The target is a DUF4426 domain-containing protein from Gammaproteobacteria.

Target sequence: MNPAPVTRKLAGVMLALVLCQFGQAEQSVEVGGYTVHYSVVPSTFLQPSVAARHNIVRANNRAVITIAARHERSMKPPSQISGSFTNLLSQKIALEFKQIVEGDARYFIAAFLYTSEEPLTFRIQLHLADGPKSVTFKQAVYAL

Starting nanobody, numbered sequentially along the chain: EVQLVESGGGLVQAGGSLRLSCVASGIDIEDQILAWYRQPPGNERDWVATIYRSSTYYADSVKGRFTVSRDNAKNTLYLQMNSLEPEDTATYYCWDLYDDIWGQGTLVTVSS

This is the structural model for those sequences.
């Protein structure tokens, strides 16, 4: 006898919720007691009011990277971050991050130009209390 | 630990061919972004070629003459260099982009 239909419905809903929650583009890396959440999306995925508030141009050739570092033990968030990405042609592009505080949420955002859906290799430096820590991740702009 | 070791360099006459190898250990190269760079004497390190999965990319100066490839079973990256010119004289390095790891290099000298 096949399992109840409820199990299949829940699996389908969980997949759709992951897709709809932007969690597909959100991944994480652990470093220095922090969980670093990152998301790389086209700038056109930003709500127009959010993009305007932060002076981000929404355009087909522009993307944003969003970084949020969460602390396991409520230690102070990073004071700043810096970083770059490298494409498959070995071109290295510096990222200009700015910090955004909305209520209790703290995150960093950088906009950048892109031309393809091929993966970019991001190197991010976190300026933590016990010194700089690096995270590296591979992400394409349309990685869904 | 991740290590990359280049080999296959040497002296070759212009118009000749060489194949360079880069053996990786401590990683599986199958899904890695791997590249060849070269450093001509007295100059900066220049990008030569990149391979990622089935895609290959080349600097304009080597297109049509060089071919990057890999053998996942041997965990080895290759650079086939044909129609060599004296300007191809350099120390050649392999690079693992994600891990930011370089090999020690292998010298190629192309005589006229």
């Amino acid at each position: 006898m096949n399992p109840a239909p409820v199990t299949r419905k829940l699996a389908g809903v969980m997949l759709a919720l992951v897709l709809c929650q932007f969690g597909q583009a959100e991944q994480s890396v652990e470093v220095g007691g922090y969980t670093v959440h990152y998301s790389v999306v086209p700038s056109t995925f930003l709500q127009p009011s959010v993009a305007a508030r932060h002076n981000i141009v929404r355009a087909n050739n522009r993307a944003v990277i969003t970084i949020a570092a969460r602390h396991e033990r409520s230690m102070k968030p990073p004071s700043q971050i810096s970083g770059s990405f490298t494409n498959l042609l070995s071109q290295k592009i510096a990222l200009e991050f700015k910090q955004i505080v909305e209520g209790d949420a703290r995150y960093f955002i950088a906009a950048f130009l892109y031309t393809s859906e091929e993966p970019l290799t991001f190197r991010i430096q976190l300026h933590l209390a016990d010194g700089p820590k690096s995270v590296t991740f591979k992400q394409a702009v349309y990685a869904l | 630990e991740v290590q990359l070791v280049e080999s296959g360099g040497g002296l070759v006459q212009a118009g000749g061919s060489l194949r360079l190898s880069c053996v990786a250990s401590g990683i599986d190269i199958e899904d890695q972004i791997l590249a060849w760079y070269r450093q001509p004497p007295g100059n900066e390190r220049d990008w030569v070629a990149t391979i990622y999965r089935s895609s290959t990319y080349y600097a304009d100066s080597v297109k049509g003459r060089f071919t990057v490839s890999r053998d996942n079973a041997k965990n080895t990256l290759y650079l086939q260099m044909n129609s060599l010119e004296p300007e191809d004289t350099a120390t050649y390095y392999c690079w693992d982009l994600y891990d930011d790891i370089w090999g020690q290099g292998t010298l190629v000298t192309v005589s006229s």

All structures and effects on binding here are computed estimates, presumably reasonable but never measured.

Trial 1 applies D28T/L97S to the starting design, the first reference. Basically, the pair pushes predicted binding sharply downward. In the reference, the binder's CDR3 residue Leu97 rests against Thr86 and Thr121 on the target's strands, and its backbone hydrogen-bonds to target Arg123. Binder Asp28, in CDR1, has no lasting contact. The variant cannot be placed reliably on the target. Serine may be too short to cover the threonines, although the two substitutions are not tested separately.

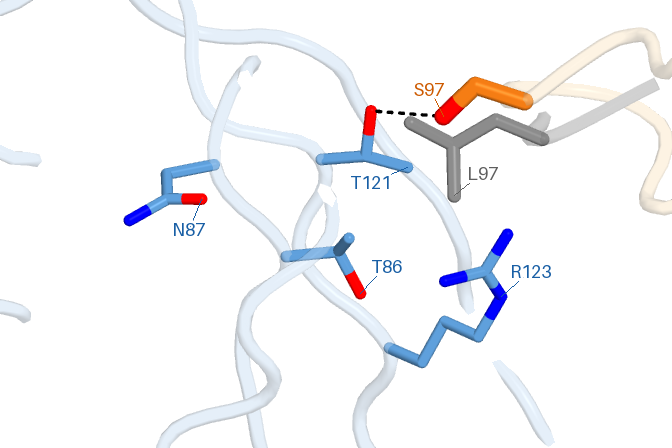
L97S beside target Thr86, Thr121 and Arg123, with the old side chain in gray, the new one in orange and target residues in blue. Only one of the repeated predictions is pictured each time, with dashes for its possible hydrogen bonds; the discussion ignores those that don't recur across predictions.

In trial 2, the T50D/L97F variant loses much of its predicted affinity. Binder Thr50, in CDR2, lies against target Leu88 and hydrogen-bonds to its backbone. Aspartate would put a charge beside that leucine, while phenylalanine at binder position 97 may be too bulky for the threonine surface. With no dependable bound arrangement, both explanations remain inferences.

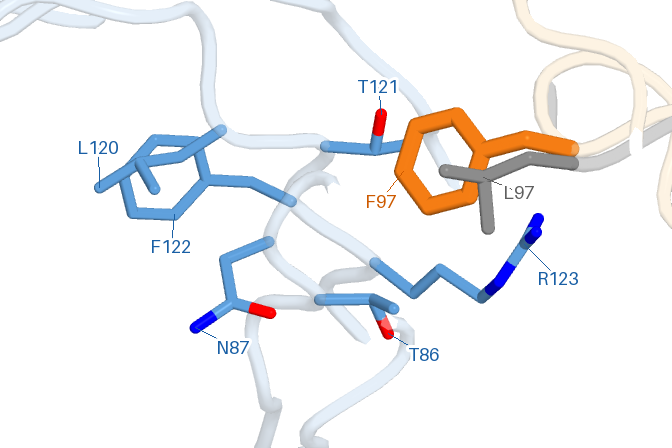
L97F near target Thr86, Thr121 and Arg123, with the variant laid onto the reference pose.

Trial 3 is Y57F/L97D, which is expected to make the nanobody bind far worse. Binder Tyr57, in CDR2, touches target Leu88, Leu89 and Glu118 and hydrogen-bonds to the glutamate. Phenylalanine lacks the hydroxyl for that bond, and aspartate replaces the binder's Leu97 with a compact, charged side chain. Either could hurt, and the modelled complex is too uncertain to tell which.

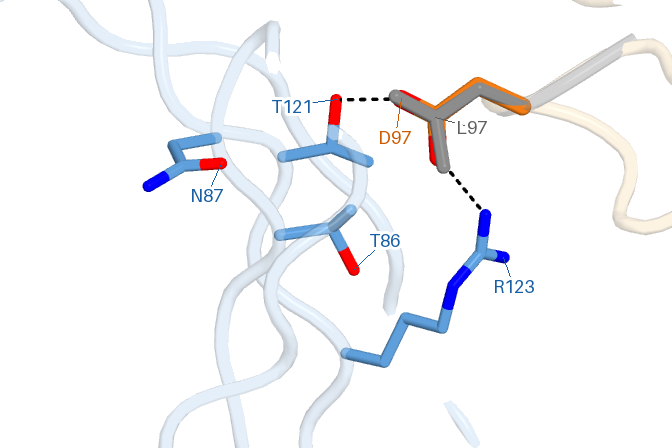
L97D with target Thr86, Asn87, Thr121 and Arg123.

In trial 4, introducing Y98F increases the binder's predicted affinity. Binder Tyr98, in CDR3, lies on target Thr136 and Phe137, with hydrogen bonds from its side chain to the Thr136 backbone and from its own backbone to target Arg123. Phe98 keeps the packing and shows neither bond. The hydroxyl is apparently dispensable, perhaps because its bond does not repay the cost of removing it from water. The Y98F design becomes the reference.

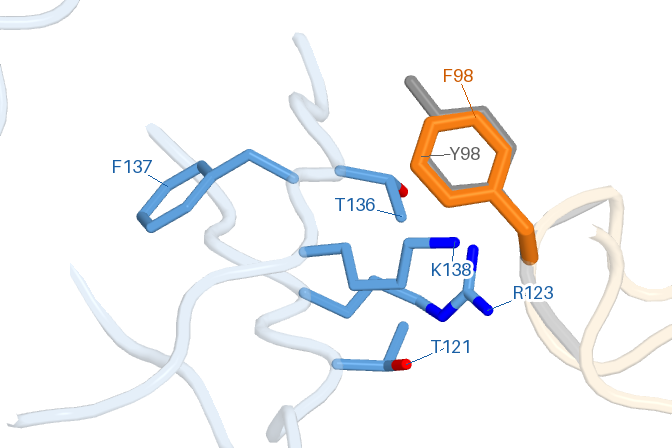
Y98F with target Arg123, Thr136, Phe137 and Lys138.

Trial 5 adds S55R/L97Q, and computed binding rises. Binder Ser55, in CDR2, has no persistent partner, whereas Arg55 reaches the backbone of target Glu117 and hydrogen-bonds to it. Binder Gln97 preserves leucine's packing against target Thr86 and Thr121 and its backbone bond to Arg123, while adding hydrogen bonds to Thr121 and the Asn87 backbone. Glutamine seems to have both the reach to cover this surface and an amide suited to its polar groups.

Elsewhere, binder Ile33 gains packing against target Pro119, as does the framework's Tyr37 against target Ser90. Neither substitution can take sole credit, and both carry into the new reference.

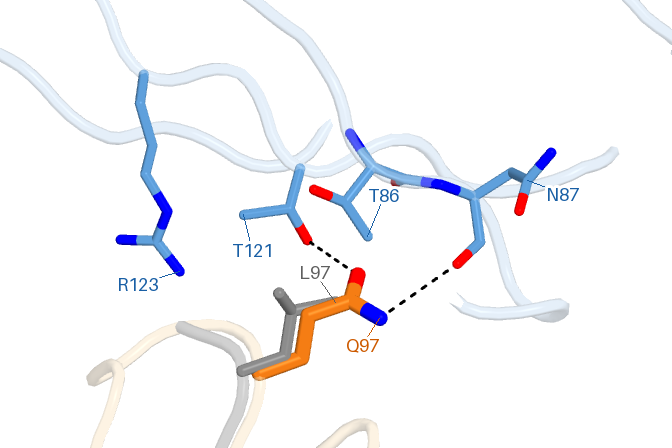
L97Q with target Thr86, Asn87, Thr121 and Arg123.

In trial 6, the predicted affinity conferred by Y57L/F98I trails that of the reference. Binder Tyr57 by now contacts only target Leu88 and Leu89, and Leu57 does likewise. Binder Phe98 spans target Thr136, Phe137 and Lys138 and has regained its backbone bond to Arg123. Ile98 keeps that bond but lies against Lys138 alone, so its branched shape may fit the strand less well. Binder Tyr52 gains a hydrogen bond to the same lysine, but binder Arg53 brings a like charge close to it, another possible cost. Neither substitution is kept.

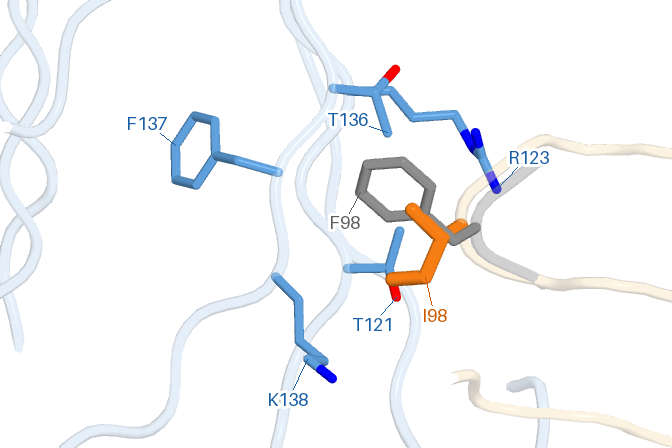
F98I with target Arg123, Thr136, Phe137 and Lys138.

Trial 7 tests Q32E, which basically leaves predicted binding where it is. Binder Gln32, in CDR1, makes no sustained contact, and Glu32 only grazes target Lys138. Opposite charges probably contribute little when they meet so loosely. The reference keeps Gln32.

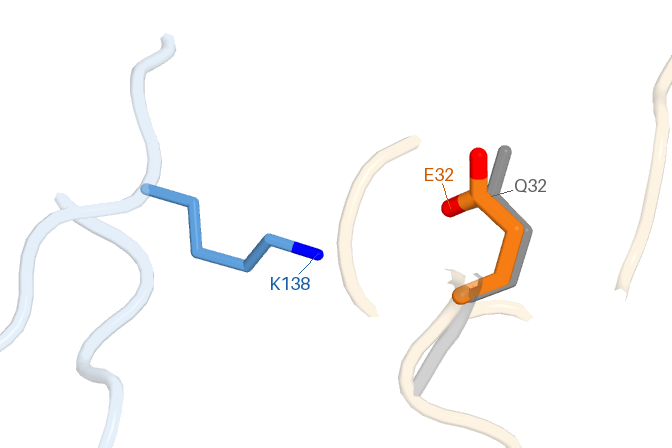
Q32E beside target Lys138.

In trial 8, the F98L/D99N variant gains predicted affinity. Binder Leu98 retains the backbone bond to target Arg123 and the contact with Phe137, giving up Thr136 and Lys138. Neither Asp99 nor Asn99 in the binder's CDR3 engages the target consistently, so the contacts do not explain the gain. Leucine does stay on Phe137, unlike the earlier isoleucine, but removing the neighboring charge could also matter. Both substitutions enter the reference.

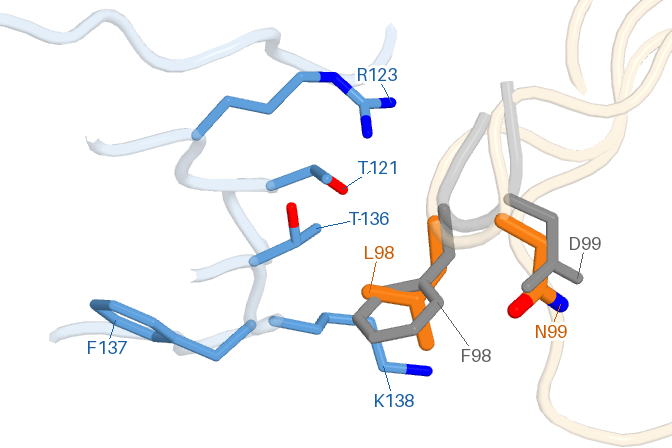
F98L/D99N with target Arg123, Thr136, Phe137 and Lys138.

Trial 9 is Y52L/Y57R, which makes the nanobody bind far worse in the prediction. In the reference, the binder's CDR2 tyrosines cover nonpolar loop residues of the target, with Tyr52 on Leu88 and Pro119 and Tyr57 on Leu88 and Leu89. The variant sits differently: Leu52 meets target Leu88 and Leu89, while Arg57 merely brushes target Ser116, Glu117 and Glu118. Losing both rings plausibly unseats the loop, and the nearby glutamates do not appear to compensate. The reference stands.

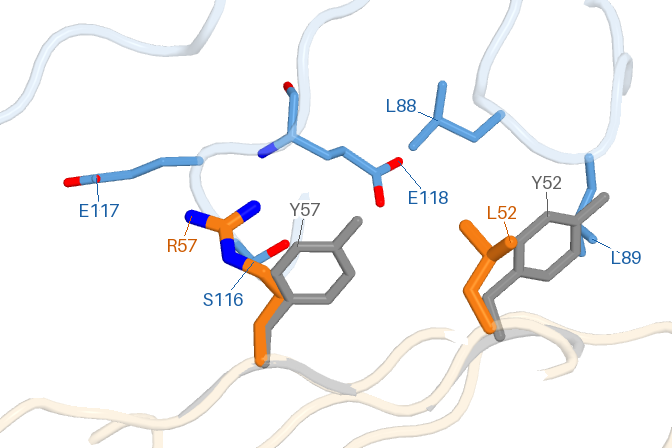
Y52L/Y57R near target Leu88, Leu89, Ser116, Glu117 and Glu118, with the old binder laid onto the new pose.

In trial 10, introducing Y52R greatly decreases modelled affinity. The binder's ring against target Leu88 and Pro119 gives way to a flexible, charged chain, and no trustworthy complex emerges. This single substitution isolates position 52 as sensitive. Arginine probably suits the nonpolar patch poorly and may also be repelled by target Lys138. Tyr52 stays.

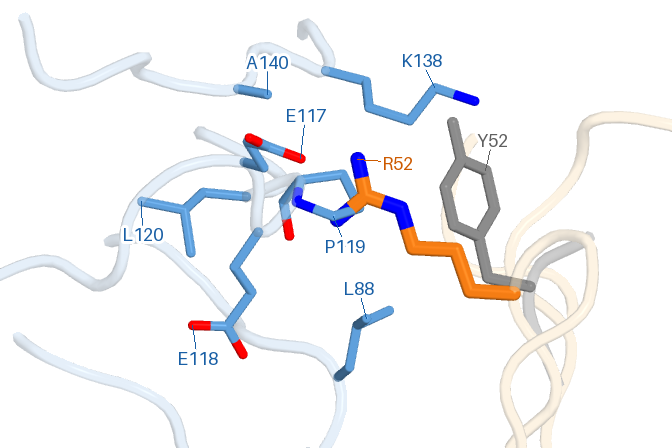
Y52R near target Leu88, Pro119 and Lys138, with the variant laid onto the reference pose.

Given Y52T/L98R in trial 11, predicted binding drops steeply. The variant has no well-defined placement from which to read contacts. Binder Thr52 is probably too small to bridge target Leu88 and Pro119, and binder Arg98 would bring positive charge near target Arg123 and Lys138, where leucine rests on Phe137. Both substitutions are discarded.

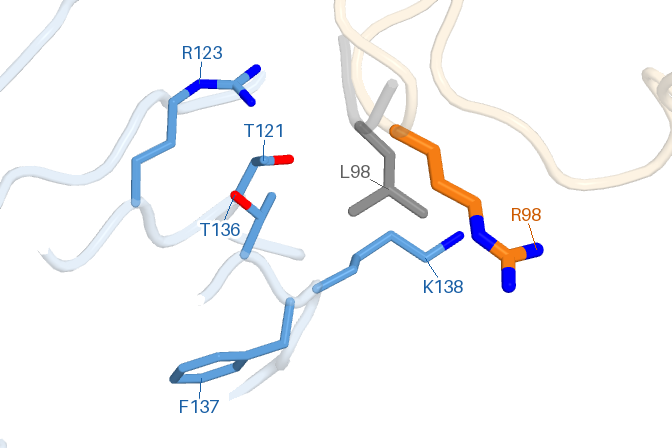
L98R near target Arg123, Phe137 and Lys138, with the variant laid onto the reference pose.

In trial 12, the computed affinity with D31R/L98Q falls far short of the reference. Binder Asp31, in CDR1, hydrogen-bonds through its backbone to target Lys138, whereas Arg31 hardly reaches that residue. Reversing the charge beside a lysine may displace the loop. Binder Gln98 leans on Lys138 but loses both the contact with target Phe137 and the backbone bond to Arg123. Either set of losses could contribute, and the reference is unchanged.

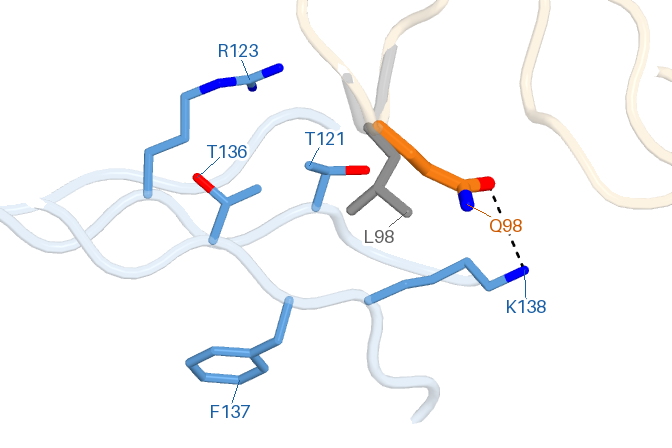
L98Q with target Arg123, Thr136, Phe137 and Lys138.

Trial 13 tries I33W/Y52S, which pushes expected binding a long way down. Binder Ile33, in CDR1, nestles against target Leu88, Pro119 and Lys138, sharing the leucine and proline with binder Tyr52. Tryptophan may crowd this spot while serine leaves part of it uncovered, though the variant's position is too uncertain to confirm either idea. Neither is carried forward.

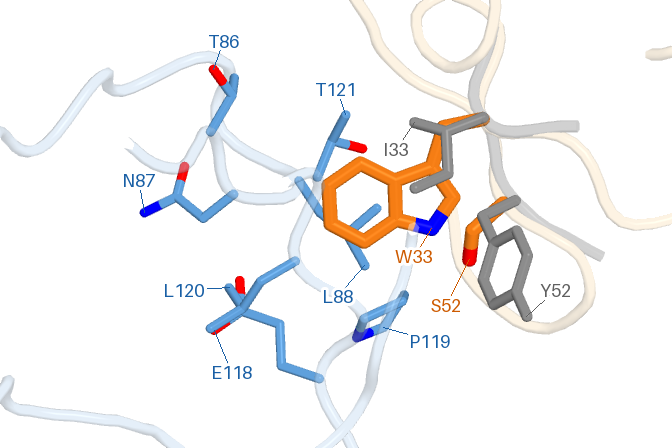
I33W/Y52S near target Leu88 and Pro119, with the variant laid onto the reference pose.

In trial 14, the Y52M/L98Q variant suffers a large loss of predicted affinity. It yields no credible bound geometry. Methionine keeps binder position 52 nonpolar but lacks a flat ring to lay on target Leu88 and Pro119. Binder Gln98 may again lose target Phe137, as in trial 12, so methionine cannot be judged on its own. The reference remains.

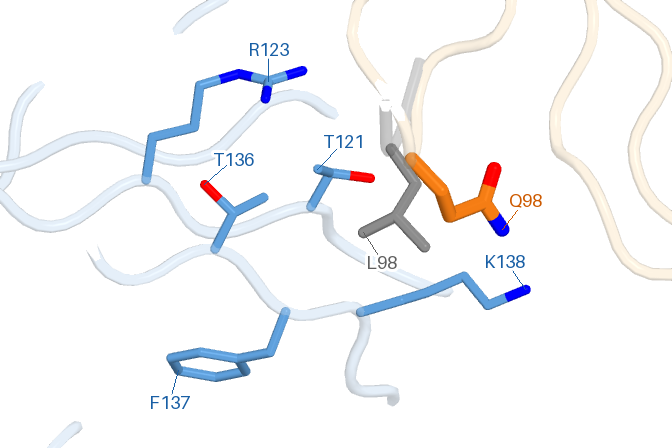
L98Q near target Arg123, Phe137 and Lys138, with the variant laid onto the reference pose.

Trial 15 is R55S/L98H, which is predicted to make the nanobody bind worse. Returning binder position 55 to serine removes the hydrogen bond to the backbone of target Glu117. Binder His98 keeps its backbone bond to target Arg123 but rests on Thr136 instead of Phe137. The decline is consistent with a role for either lost contact, and the pair is not kept.

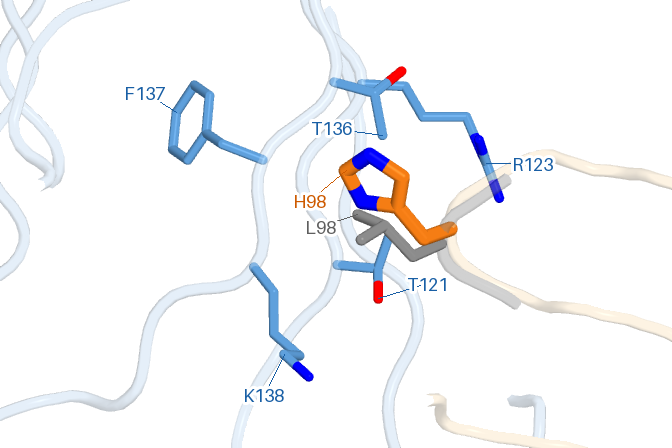
L98H with target Arg123, Thr136, Phe137 and Lys138.

The best design overall comes from trial 8. It carries S55R/L97Q/Y98L/D99N relative to the start and is predicted to bind far better, with a confidently modelled interface.

Final sequence: EVQLVESGGGLVQAGGSLRLSCVASGIDIEDQILAWYRQPPGNERDWVATIYRSRTYYADSVKGRFTVSRDNAKNTLYLQMNSLEPEDTATYYCWDQLNDIWGQGTLVTVSS

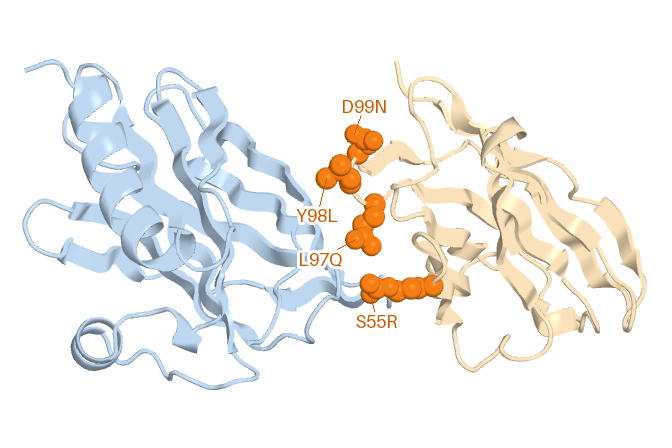
The whole final complex, with the target in pale blue, the binder in pale orange and the side chains that differ from the start as orange spheres.

The predictions favor a binder that covers the target's Leu88, Leu89 and Pro119 with nonpolar and aromatic surface, supplied here by Ile33, Trp47, Thr50, Tyr52 and Tyr57. Every variant lacking Tyr52 fares far worse, although only arginine is tested alone. Hydrogen bonds surround this patch: the binder's untested framework residues Tyr37 and Trp47 bond to target Ser90, its Thr50 to the Leu88 backbone, and its Asp31 backbone to Lys138.

At binder positions 55 and 97, the predictions favor long side chains that can form hydrogen bonds, with arginine reaching target Glu117 and glutamine engaging Asn87 and Thr121, though the evidence is for the pair. At binder position 98 they favor a nonpolar side chain that stays on target Phe137, either phenylalanine or leucine accompanied by Asn99. The choices to avoid in the binder, inferred mostly from paired substitutions, are arginine at 31, 52, 57 or 98, tryptophan at 33, aspartate at 50, serine, aspartate or phenylalanine at 97, and side chains at 98 that give up the target's Phe137.